# One Swap at a Time: A Minibinder and Its Target

The target is a nuclear transport factor 2 family protein from Streptomyces; the sequence shown may be one domain of it.

Target sequence: MTVDLHTSTTETAGTNGTIDTTGTDFRQLGTGLFEDWTDVWNGDLAIADRILTPGFRIHFGNAIPQADTDALRGPGGLVPFVVAHREAKPGLVYRMHGVPLVDLTATAGGGPAGQVCCRWSATRPDPDGAGEITVSGIDTLAVSDGLITDVWSVSGSRRFGTDA

Starting minibinder, 75 residues: MSLEEKLEEVFEAILELLEKFYRGELSDEEAKKVAYKLMDNEERAYSHGFLELYDEIEEAANSFFEAVEERRRRR

The predicted pose of the binder on its target:
Amino acid sequence: MTVDLHTSTTETAGTNGTIDTTGTDFRQLGTGLFEDWTDVWNGDLAIADRILTPGFRIHFGNAIPQADTDALRGPGGLVPFVVAHREAKPGLVYRMHGVPLVDLTATAGGGPAGQVCCRWSATRPDPDGAGEITVSGIDTLAVSDGLITDVWSVSGSRRFGTDA
Amino acid sequence: MSLEEKLEEVFEAILELLEKFYRGELSDEEAKKVAYKLMDNEERAYSHGFLELYDEIEEAANSFFEAVEERRRRR
């Protein structure tokens, strides 16, 4: 007979959060960074100044027009590109798929550093029918001092199998 | 005319624009617009299962994107 137990070993003090807080904070922070990154691509452009370093670079592995990637530095370079991209693809919506992989650790100099990686999809109305056109991708965010320094992004028309 | 034939006609029109690009006759802004036309054409072909057309568009797009990046770096 297995009782329980699941029981906490804490005495009468109830929940003790001391053990969990550091790890949970970094996972929550990394997930939040990816959510914010997604929101930039969905048109919440002011977020870019909060999450990207001035030297930020994006690295496209395929597909996205890359004619001027050297001009995509920092929030000031990225935001106009996102605006033009959304204008070229009316109705585009980005969404995260699943839970991001978060590998962030504390640093001696301040905020956390490491990487955050997540699958995503972008959908838009299909002009030839009632459905949607879907592109799928994976982005990896490089993080230093709690800010995104680089993103590596690949995408394609082949789908990962969707959450719908 | 079938949807596949319509998307093939769009691709043929894009190929004419690519020829202009390779002859140096498109501005950077025009090349960017062609890139979006290729992406749209590819995505629609794949979404409707026109896989041979999709493969042709993807091959042309990969060559074009490399050439666009090369032109940027030479400036």
């Amino acid at each position: 007979m297995t009782v329980d137990l699941h029981t906490s070993t804490t005495e009468t003090a109830g929940t003790n959060g001391t053990i969990d807080t550091t790890g949970t904070d970094f996972r929550q922070l990394g997930t939040g960074l990816f959510e914010d990154w997604t929101d930039v691509w969905n048109g919440d452009l002011a977020i870019a100044d909060r999450i990207l370093t001035p030297g930020f670079r994006i690295h496209f592995g395929n597909a996205i027009p890359q004619a001027d990637t050297d001009a995509l530095r920092g929030p000031g370079g990225l935001v106009p590109f996102v605006v033009a991209h959304r204008e070229a693809k009316p109705g585009l919506v980005y969404r995260m798929h699943g839970v991001p992989l978060v590998d962030l650790t504390a640093t001696a100099g301040g905020g956390p550093a490491g990487q955050v990686c997540c699958r995503w999809s972008a959908t838009r109305p299909d002009p030839d029918g009632a459905g949607e056109i879907t592109v799928s991708g994976i982005d990896t965010l490089a993080v230093s001092d709690g800010l995104i320094t680089d993103v590596w992004s690949v995408s394609g028309s082949r789908r990962f199998g969707t959450d719908a | 005319m079938s949807l596949e034939e319509k998307l093939e006609e769009v691709f043929e029109a894009i190929l004419e624009l690519l020829e202009k690009f390779y002859r140096g006759e498109l501005s950077d802004e025009e090349a960017k617009k062609v890139a979006y036309k290729l992406m749209d054409n590819e995505e629609r072909a794949y979404s409707h299962g026109f896989l041979e057309l999709y493969d042709e568009i993807e091959e042309a797009a990969n060559s074009f994107f490399e050439a666009v990046e090369e032109r940027r770096r030479r400036r």

Every structure and every effect on binding described here comes from a prediction model, not from a laboratory test.

## Trial 1: M to F at position 39, with R to Q at position 72

The starting design is the first current lead. If this binder is edited by M to F at position 39 and R to Q at position 72, it is predicted to bind the target far less strongly. The lead stays as it was.

In the lead, M39 on the binder's second helix rests against the target's P65. R72, on the third helix, pairs its positive charge with the target's D68, hydrogen-bonds to the backbone of A67 and touches both residues. With the two swaps in place, the model finds no placement it trusts, so the new contacts cannot be read. Q72 is neutral and cannot replace the salt bridge, which may be part of the loss, but the trial does not separate the two swaps.

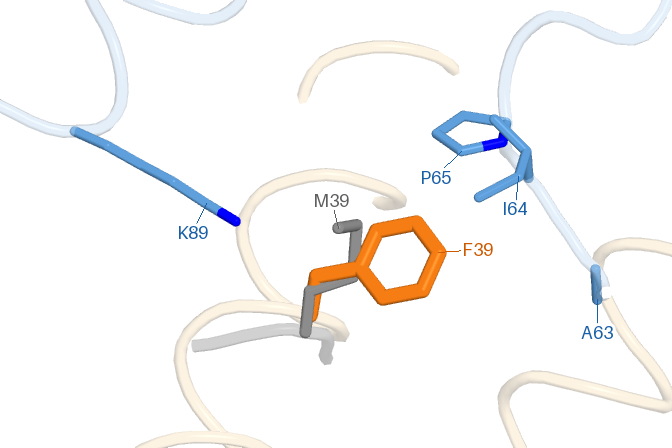
M to F at position 39, with the old side chain in gray, the new one in orange and the target's A63, I64, P65 and K89 in blue. Dashes in these pictures mark polar contacts in a single prediction; a bond that most other predictions lack is treated as absent in the text.

## Trial 2: E to Q at position 43

For the E to Q variant at position 43, the interface with the target is predicted to bind worse. The swap is dropped.

E43 sits on the binder's second helix, where its negative charge faces two positive target residues, K89 and R124. It also lies against the target's V135. Glutamine is nearly the same size as glutamate but carries no charge, so the likely cost is the loss of both salt bridges. The model gives no reliable position for Q43, so that remains an inference.

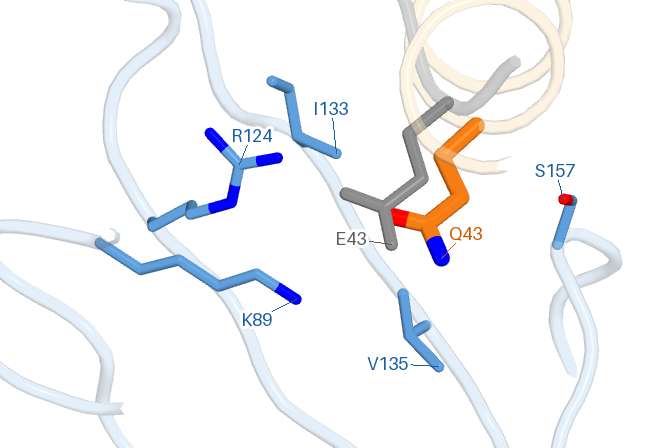
E to Q at position 43, shown with the target's K89, R124, I133, V135 and S157.

## Trial 3: L to A at position 3

Incorporating L to A at position 3 is predicted to reduce affinity. The current lead is unchanged.

L3 is on the binder's first helix and packs against the target's D128. A3 keeps no lasting contact with the target, probably because alanine's side chain is so much smaller. Elsewhere, the binder's R44 picks up a salt bridge with the target's D126, but this does not make up the predicted loss.

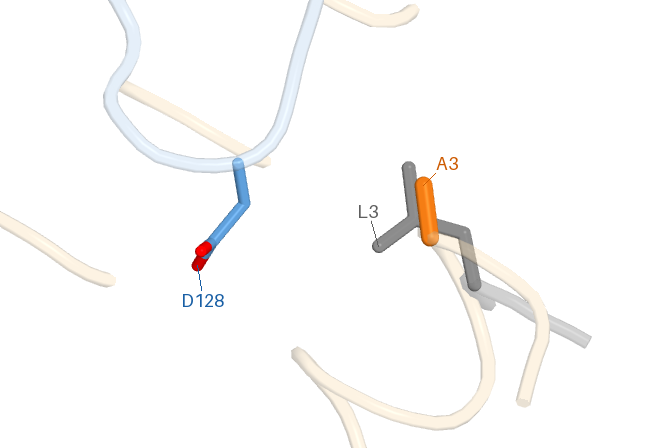
L to A at position 3, shown with the target's D128.

## Trial 4: E to V at position 43

For E to V at position 43, the model expects binding to fall, and by a large margin. The lead keeps its glutamate.

This is the same helix 2 position as in trial 2, facing the target's K89 and R124 and touching V135. Valine might seem a fair partner for V135, since both are nonpolar. But it offers nothing to the two positive charges, which is the likelier reason for the drop. The model does not settle on a pose for V43 that would show more.

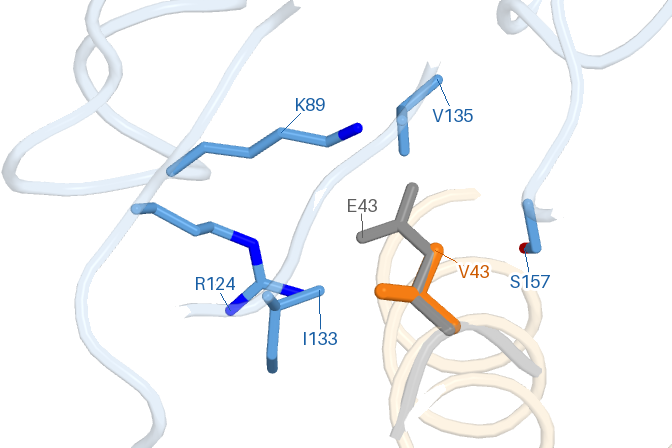
E to V at position 43, laid onto the earlier design's pose, with the target's K89, R124, I133, V135 and S157.

## Trial 5: Y to F at position 36, with R to F at position 44

If this binder is edited by Y to F at position 36 and R to F at position 44, it is expected to bind the target much less strongly. Neither swap is carried forward.

Both residues are on the binder's second helix. Y36 lies against the target's P65, H85 and A88. R44 packs on the target's P127 and I133 and forms a salt bridge with D128. The variant has no dependable pose to compare. Phenylalanine at 44 cannot supply the positive charge that pairs with D128, which plausibly hurts, but the share owed to Y36 stays unknown.

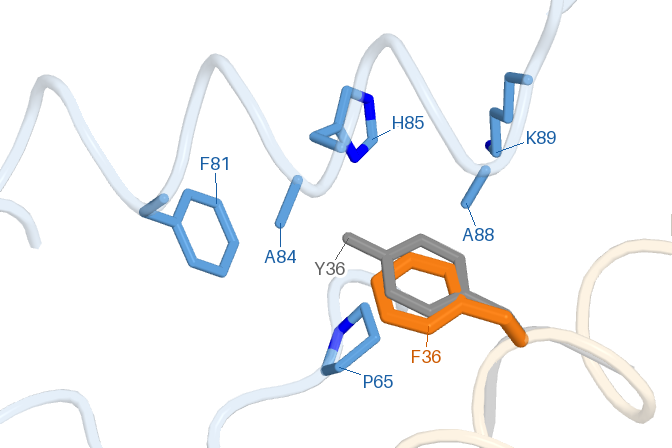
Y to F at position 36, laid onto the earlier design's pose, with the target's P65, F81, A84, H85, A88 and K89.

## Trial 6: L to Y at position 3

For the L to Y variant at position 3, the interface is predicted to bind worse. The lead keeps L3.

Trial 3 makes this first-helix residue smaller; this one makes it larger. The lead's leucine packs on the target's D128, while the model cannot place Y3 with confidence. Tyrosine may simply be too bulky here, though without a trusted pose that is a guess.

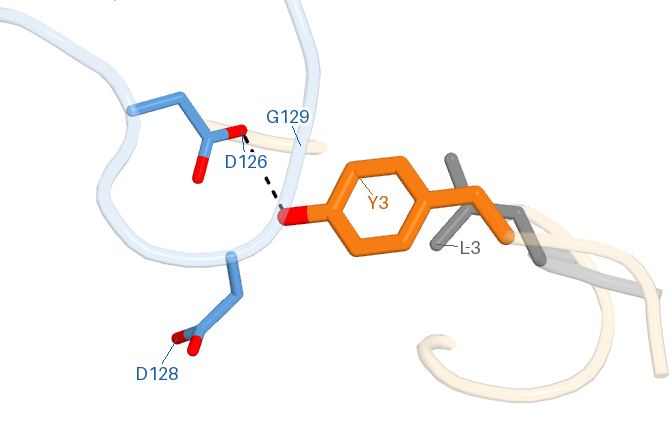
L to Y at position 3, shown with the target's D126, D128 and G129.

## Trial 7: E to L at position 43

Incorporating E to L at position 43 is predicted to reduce affinity sharply. E43 stays in the lead.

Leucine is larger than valine and just as uncharged. In the lead, glutamate 43 forms salt bridges with the target's K89 and R124 and packs on V135. Leucine can form neither salt bridge, and that again is the simplest explanation. No reliable contacts are available for L43 itself.

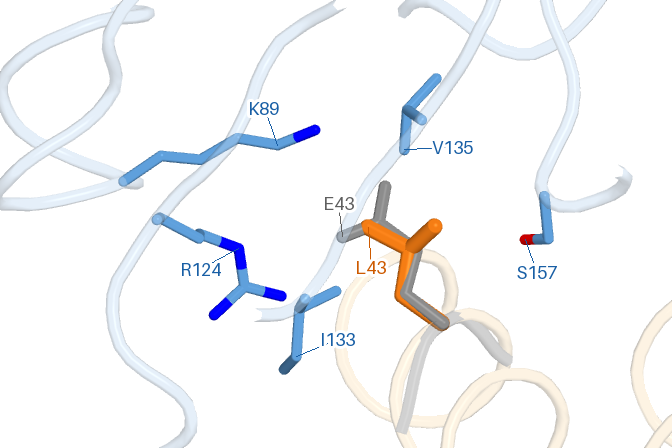
E to L at position 43, laid onto the earlier design's pose, with the target's K89, R124, I133, V135 and S157.

## Trial 8: Y to Q at position 46

For Y to Q at position 46, the model expects binding to hold at about the same level. The lead does not change.

Y46, on the binder's second helix, packs on the target's S157 and R158. Q46 keeps both contacts and adds a hydrogen bond to the backbone of S157. Nearby, the binder's S47 gains contact with the target's I133 and a hydrogen bond to the backbone of T134, and R44 gains a salt bridge with D126. Meanwhile, the binder's L3 loses its contact with D128. The aromatic ring seems dispensable here, probably because a polar side chain can also sit against S157 and R158.

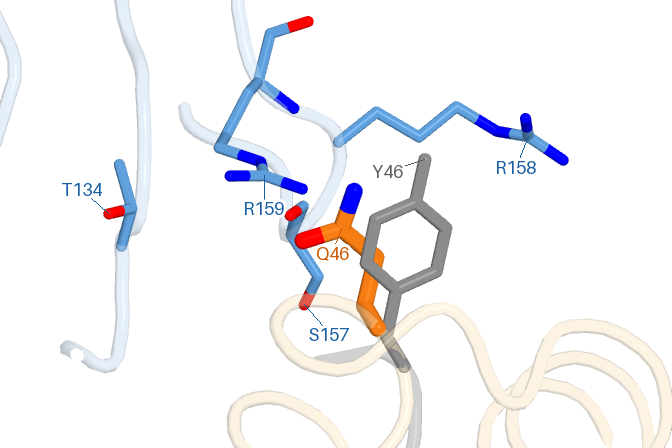
Y to Q at position 46, shown with the target's T134, S157, R158 and R159.

## Trial 9: M to E at position 39

If this binder is edited by M to E at position 39, it is predicted to bind the target more strongly. The swap is kept, and the variant becomes the current lead.

M39 only packs on the target's P65. E39 reaches different partners: it forms a salt bridge with the target's K89, packs against it and hydrogen-bonds to Q66. The gain probably comes from placing a negative charge beside a positive one. Around it, the binder's A35 gains contact with Q66, R44 a salt bridge with D126, and S47 contact with I133, while L3 loses its packing on D128.

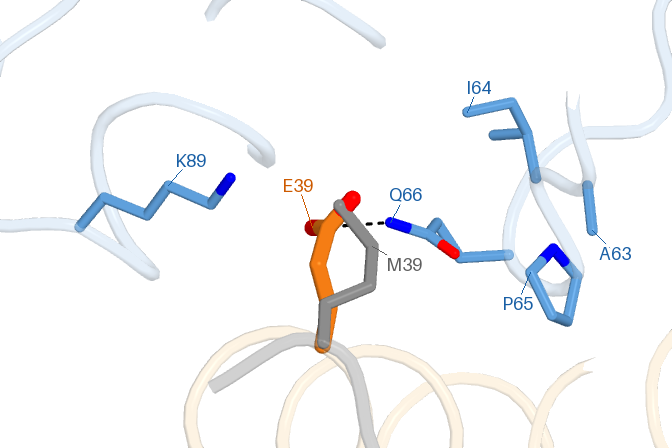
M to E at position 39, shown with the target's A63, I64, P65, Q66 and K89.

## Trial 10: E to P at position 43, with R to A at position 72

For the variant with E to P at position 43 and R to A at position 72, the interface is predicted to bind about as well as before. The lead, with E39, stays.

P43 gives up the salt bridges with the target's K89 and R124 but packs on I133, V135 and S157. A72 has no lasting contact, whereas R72 hydrogen-bonds to the backbone of the target's P65 and A67 and packs on D68. The binder's L3 regains D128, while K32 and A35 lose Q66 and Y36 loses A88. These contacts do not explain why binding holds, and the paired swaps cannot be judged separately.

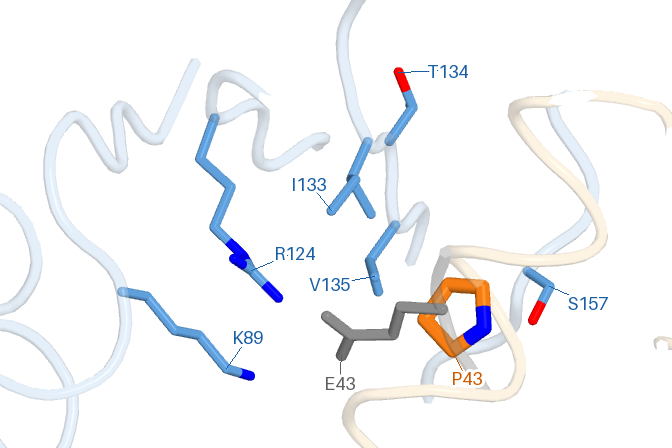
E to P at position 43, shown with the target's K89, R124, I133, T134, V135 and S157.

## Trial 11: G to K at position 49

Incorporating G to K at position 49 is not expected to alter affinity noticeably. The lead keeps its glycine.

G49 lies in a binder loop and has no lasting contact with the target, and neither does K49. A long, charged side chain with no partner plausibly adds little. The one gain is elsewhere, where the binder's Y36 now packs on the target's H85.

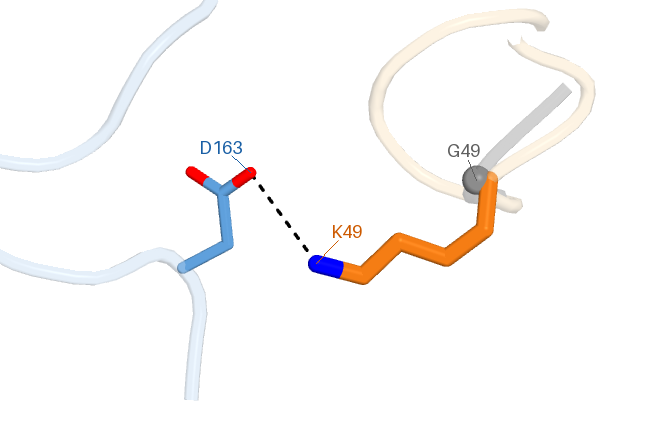
G to K at position 49, shown with the target's D163.

## Trial 12: L to V at position 3, with F to H at position 65

For L to V at position 3 and F to H at position 65, the model expects binding to rise. Both swaps join E39 in the new lead.

In the previous lead, L3 on helix 1 has only a slight contact with the target's D128 and A130; V3 packs on D128 more firmly. On helix 3, the binder's H65 packs on the target's P65, just as the binder's F65 does. Histidine is more polar than phenylalanine, but the contacts listed give no clear reason for the gain. Nor does the trial show which swap matters more.

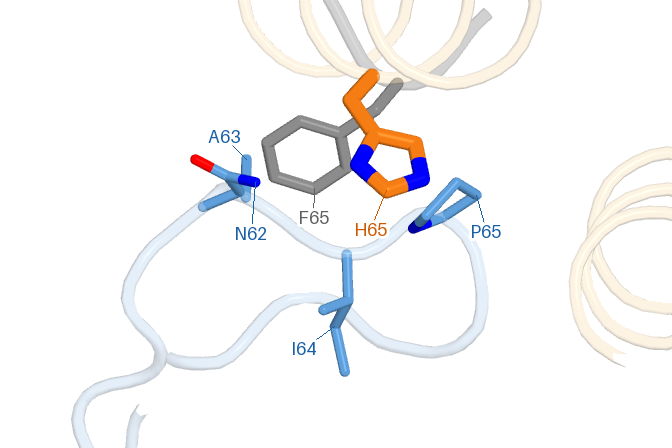
F to H at position 65, shown with the target's N62, A63, I64 and P65.

## Trial 13: E to K at position 42

If this binder is edited by E to K at position 42, it is predicted to bind the target more strongly. K42 is carried forward in a new lead.

E42, on helix 2, has only a glancing contact with the target's S157, and K42 has no steady contact at all. The changes appear on helix 3. The binder's H65 gains contact with the target's A63 and a hydrogen bond to the backbone of I64, and R72 gains a salt bridge with D68. In exchange, the binder's V68 loses P65, E69 loses A63, and R72 loses its hydrogen bond to the backbone of I64. How a swap at position 42 leads to this is not explained by the contacts.

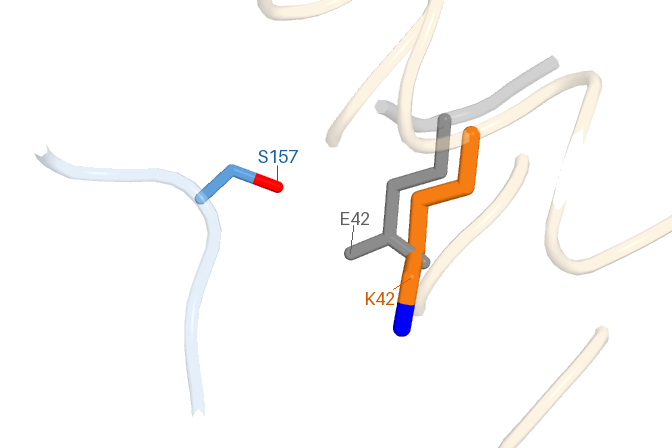
E to K at position 42, shown with the target's S157.

## Trial 14: R to L at position 44, with N to A at position 62

For the variant with R to L at position 44 and N to A at position 62, the interface is predicted to bind far worse. The lead is unchanged.

R44 forms a salt bridge with the target's D128 and packs on P127 and I133, despite sitting near the positive charge of R124. The binder's N62, on helix 3, only grazes the target's A63. The model offers no pose for the pair that it trusts. Leucine has no charge to offer D128, a plausible cause, although the two swaps are not tested apart here.

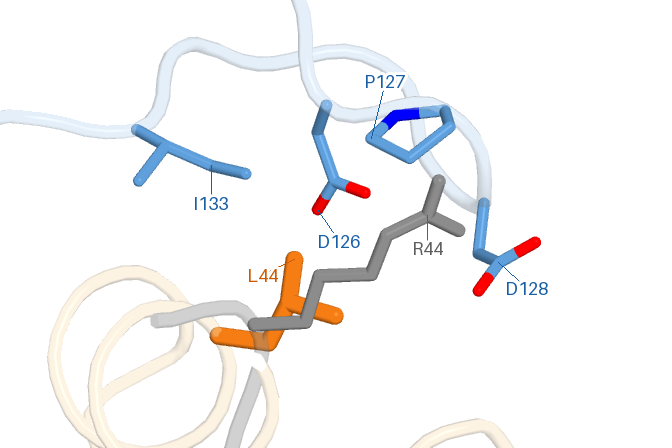
R to L at position 44, shown with the target's D126, P127, D128 and I133.

## Trial 15: E to M at position 43

Incorporating E to M at position 43 is predicted to reduce affinity greatly. E43 remains.

Methionine is long and flexible but uncharged. The lead's glutamate still pairs with the target's K89 and R124 and packs on V135. Losing the negative charge is again the likely problem, though M43 has no reliable pose to confirm it.

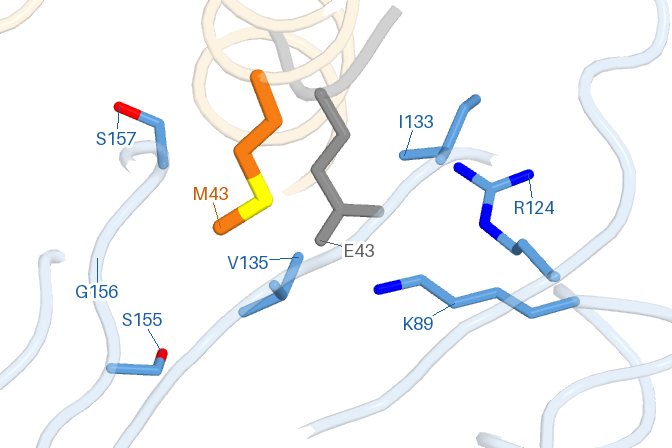
E to M at position 43, shown with the target's K89, R124, I133, V135, S155, G156 and S157.

## Trial 16: R to K at position 44

For R to K at position 44, the model expects binding to fall steeply. The lead keeps its arginine.

This swap preserves the positive charge, yet K44 packs only on the target's I133. Contact with P127 and the salt bridge with D128 both disappear. The binder's A35 and Y36 also lose the target's Q66, and Y36 loses A84. Charge alone does not seem to be enough; arginine's larger side chain probably matters too.

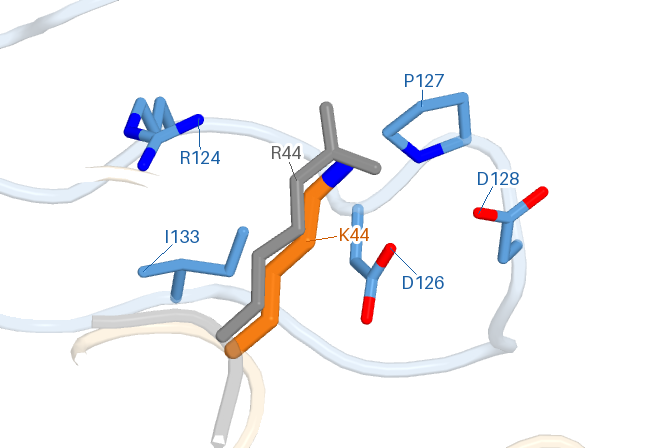
R to K at position 44, shown with the target's R124, D126, P127, D128 and I133.

## Trial 17: R to E at position 72

If this binder is edited by R to E at position 72, it is predicted to bind the target much less strongly. R72 stays.

R72 forms a salt bridge with the target's D68, packs on it and hydrogen-bonds to the backbone of P65 and A67. E72 only brushes P65 and A67. Its negative charge would probably be repelled by D68. The binder's A35 and E39 also lose contacts with Q66, and F64 loses P65.

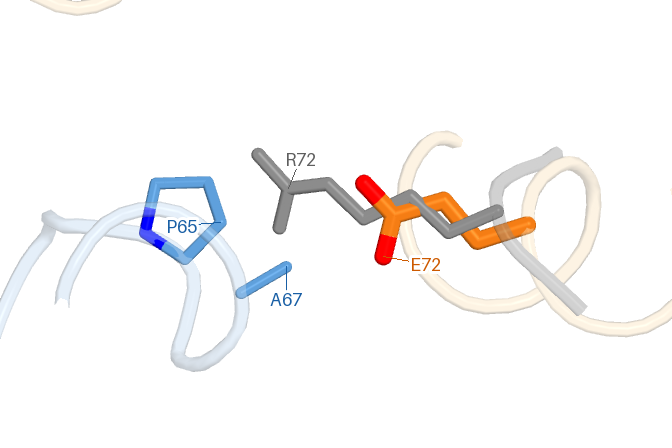
R to E at position 72, with the old binder laid onto the new pose, and the target's P65 and A67.

## The final design

The overall best is the lead from trial 13, carrying V3, E39, K42 and H65. It is predicted to bind far more strongly than the starting design.

Final sequence: MSVEEKLEEVFEAILELLEKFYRGELSDEEAKKVAYKLEDNKERAYSHGFLELYDEIEEAANSFHEAVEERRRRR

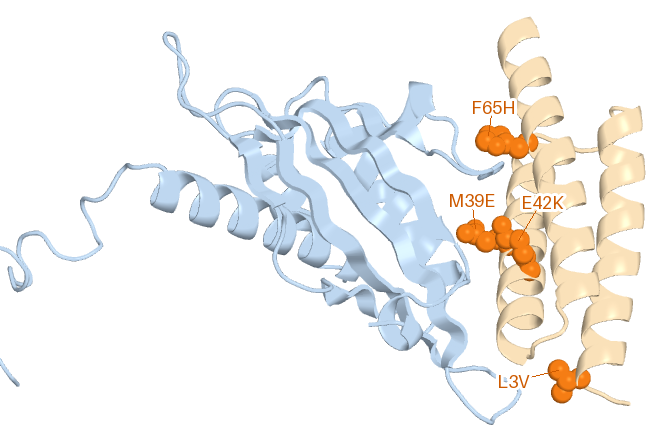
The whole final complex, with the target in pale blue, the binder in pale orange and the side chains that differ from the start as orange spheres.

## What this target wants from a binder

The predictions favor a second helix whose charges match the target's. At position 43 they favor glutamate, facing the target's K89 and R124. Every neutral replacement tried alone there is predicted to be worse, and the nonpolar ones much worse. Proline, tried only alongside a swap at 72, holds level for reasons that stay unclear. At position 39, glutamate is favored over methionine, with K89 and Q66 as partners. D40 pairs with R124 in the model, but no trial tests it.

Position 44 favors arginine, which reaches the target's D128, P127 and I133. Lysine alone is predicted to be much worse, and the leucine and phenylalanine variants, each tested with a second swap, also fall far. Position 72 likewise favors a positive charge near the target's D68. Glutamate is strongly disfavored there, while the alanine and glutamine results are clouded by companion swaps.

Other positions call for fit or tolerate change. Position 3 favors a mid-sized nonpolar side chain: alanine and tyrosine are predicted to be worse than leucine, and valine does well, though only together with H65. Position 46 accepts either tyrosine or glutamine against S157 and R158. Lysine helps at 42 without touching the target, and makes little difference at 49. Y36 lies against the target's Q66, A84 and A88 in the final model, but its own importance is never isolated.

The main things to avoid, on these predictions, are nonpolar side chains facing K89 and R124, and a negative charge beside D68.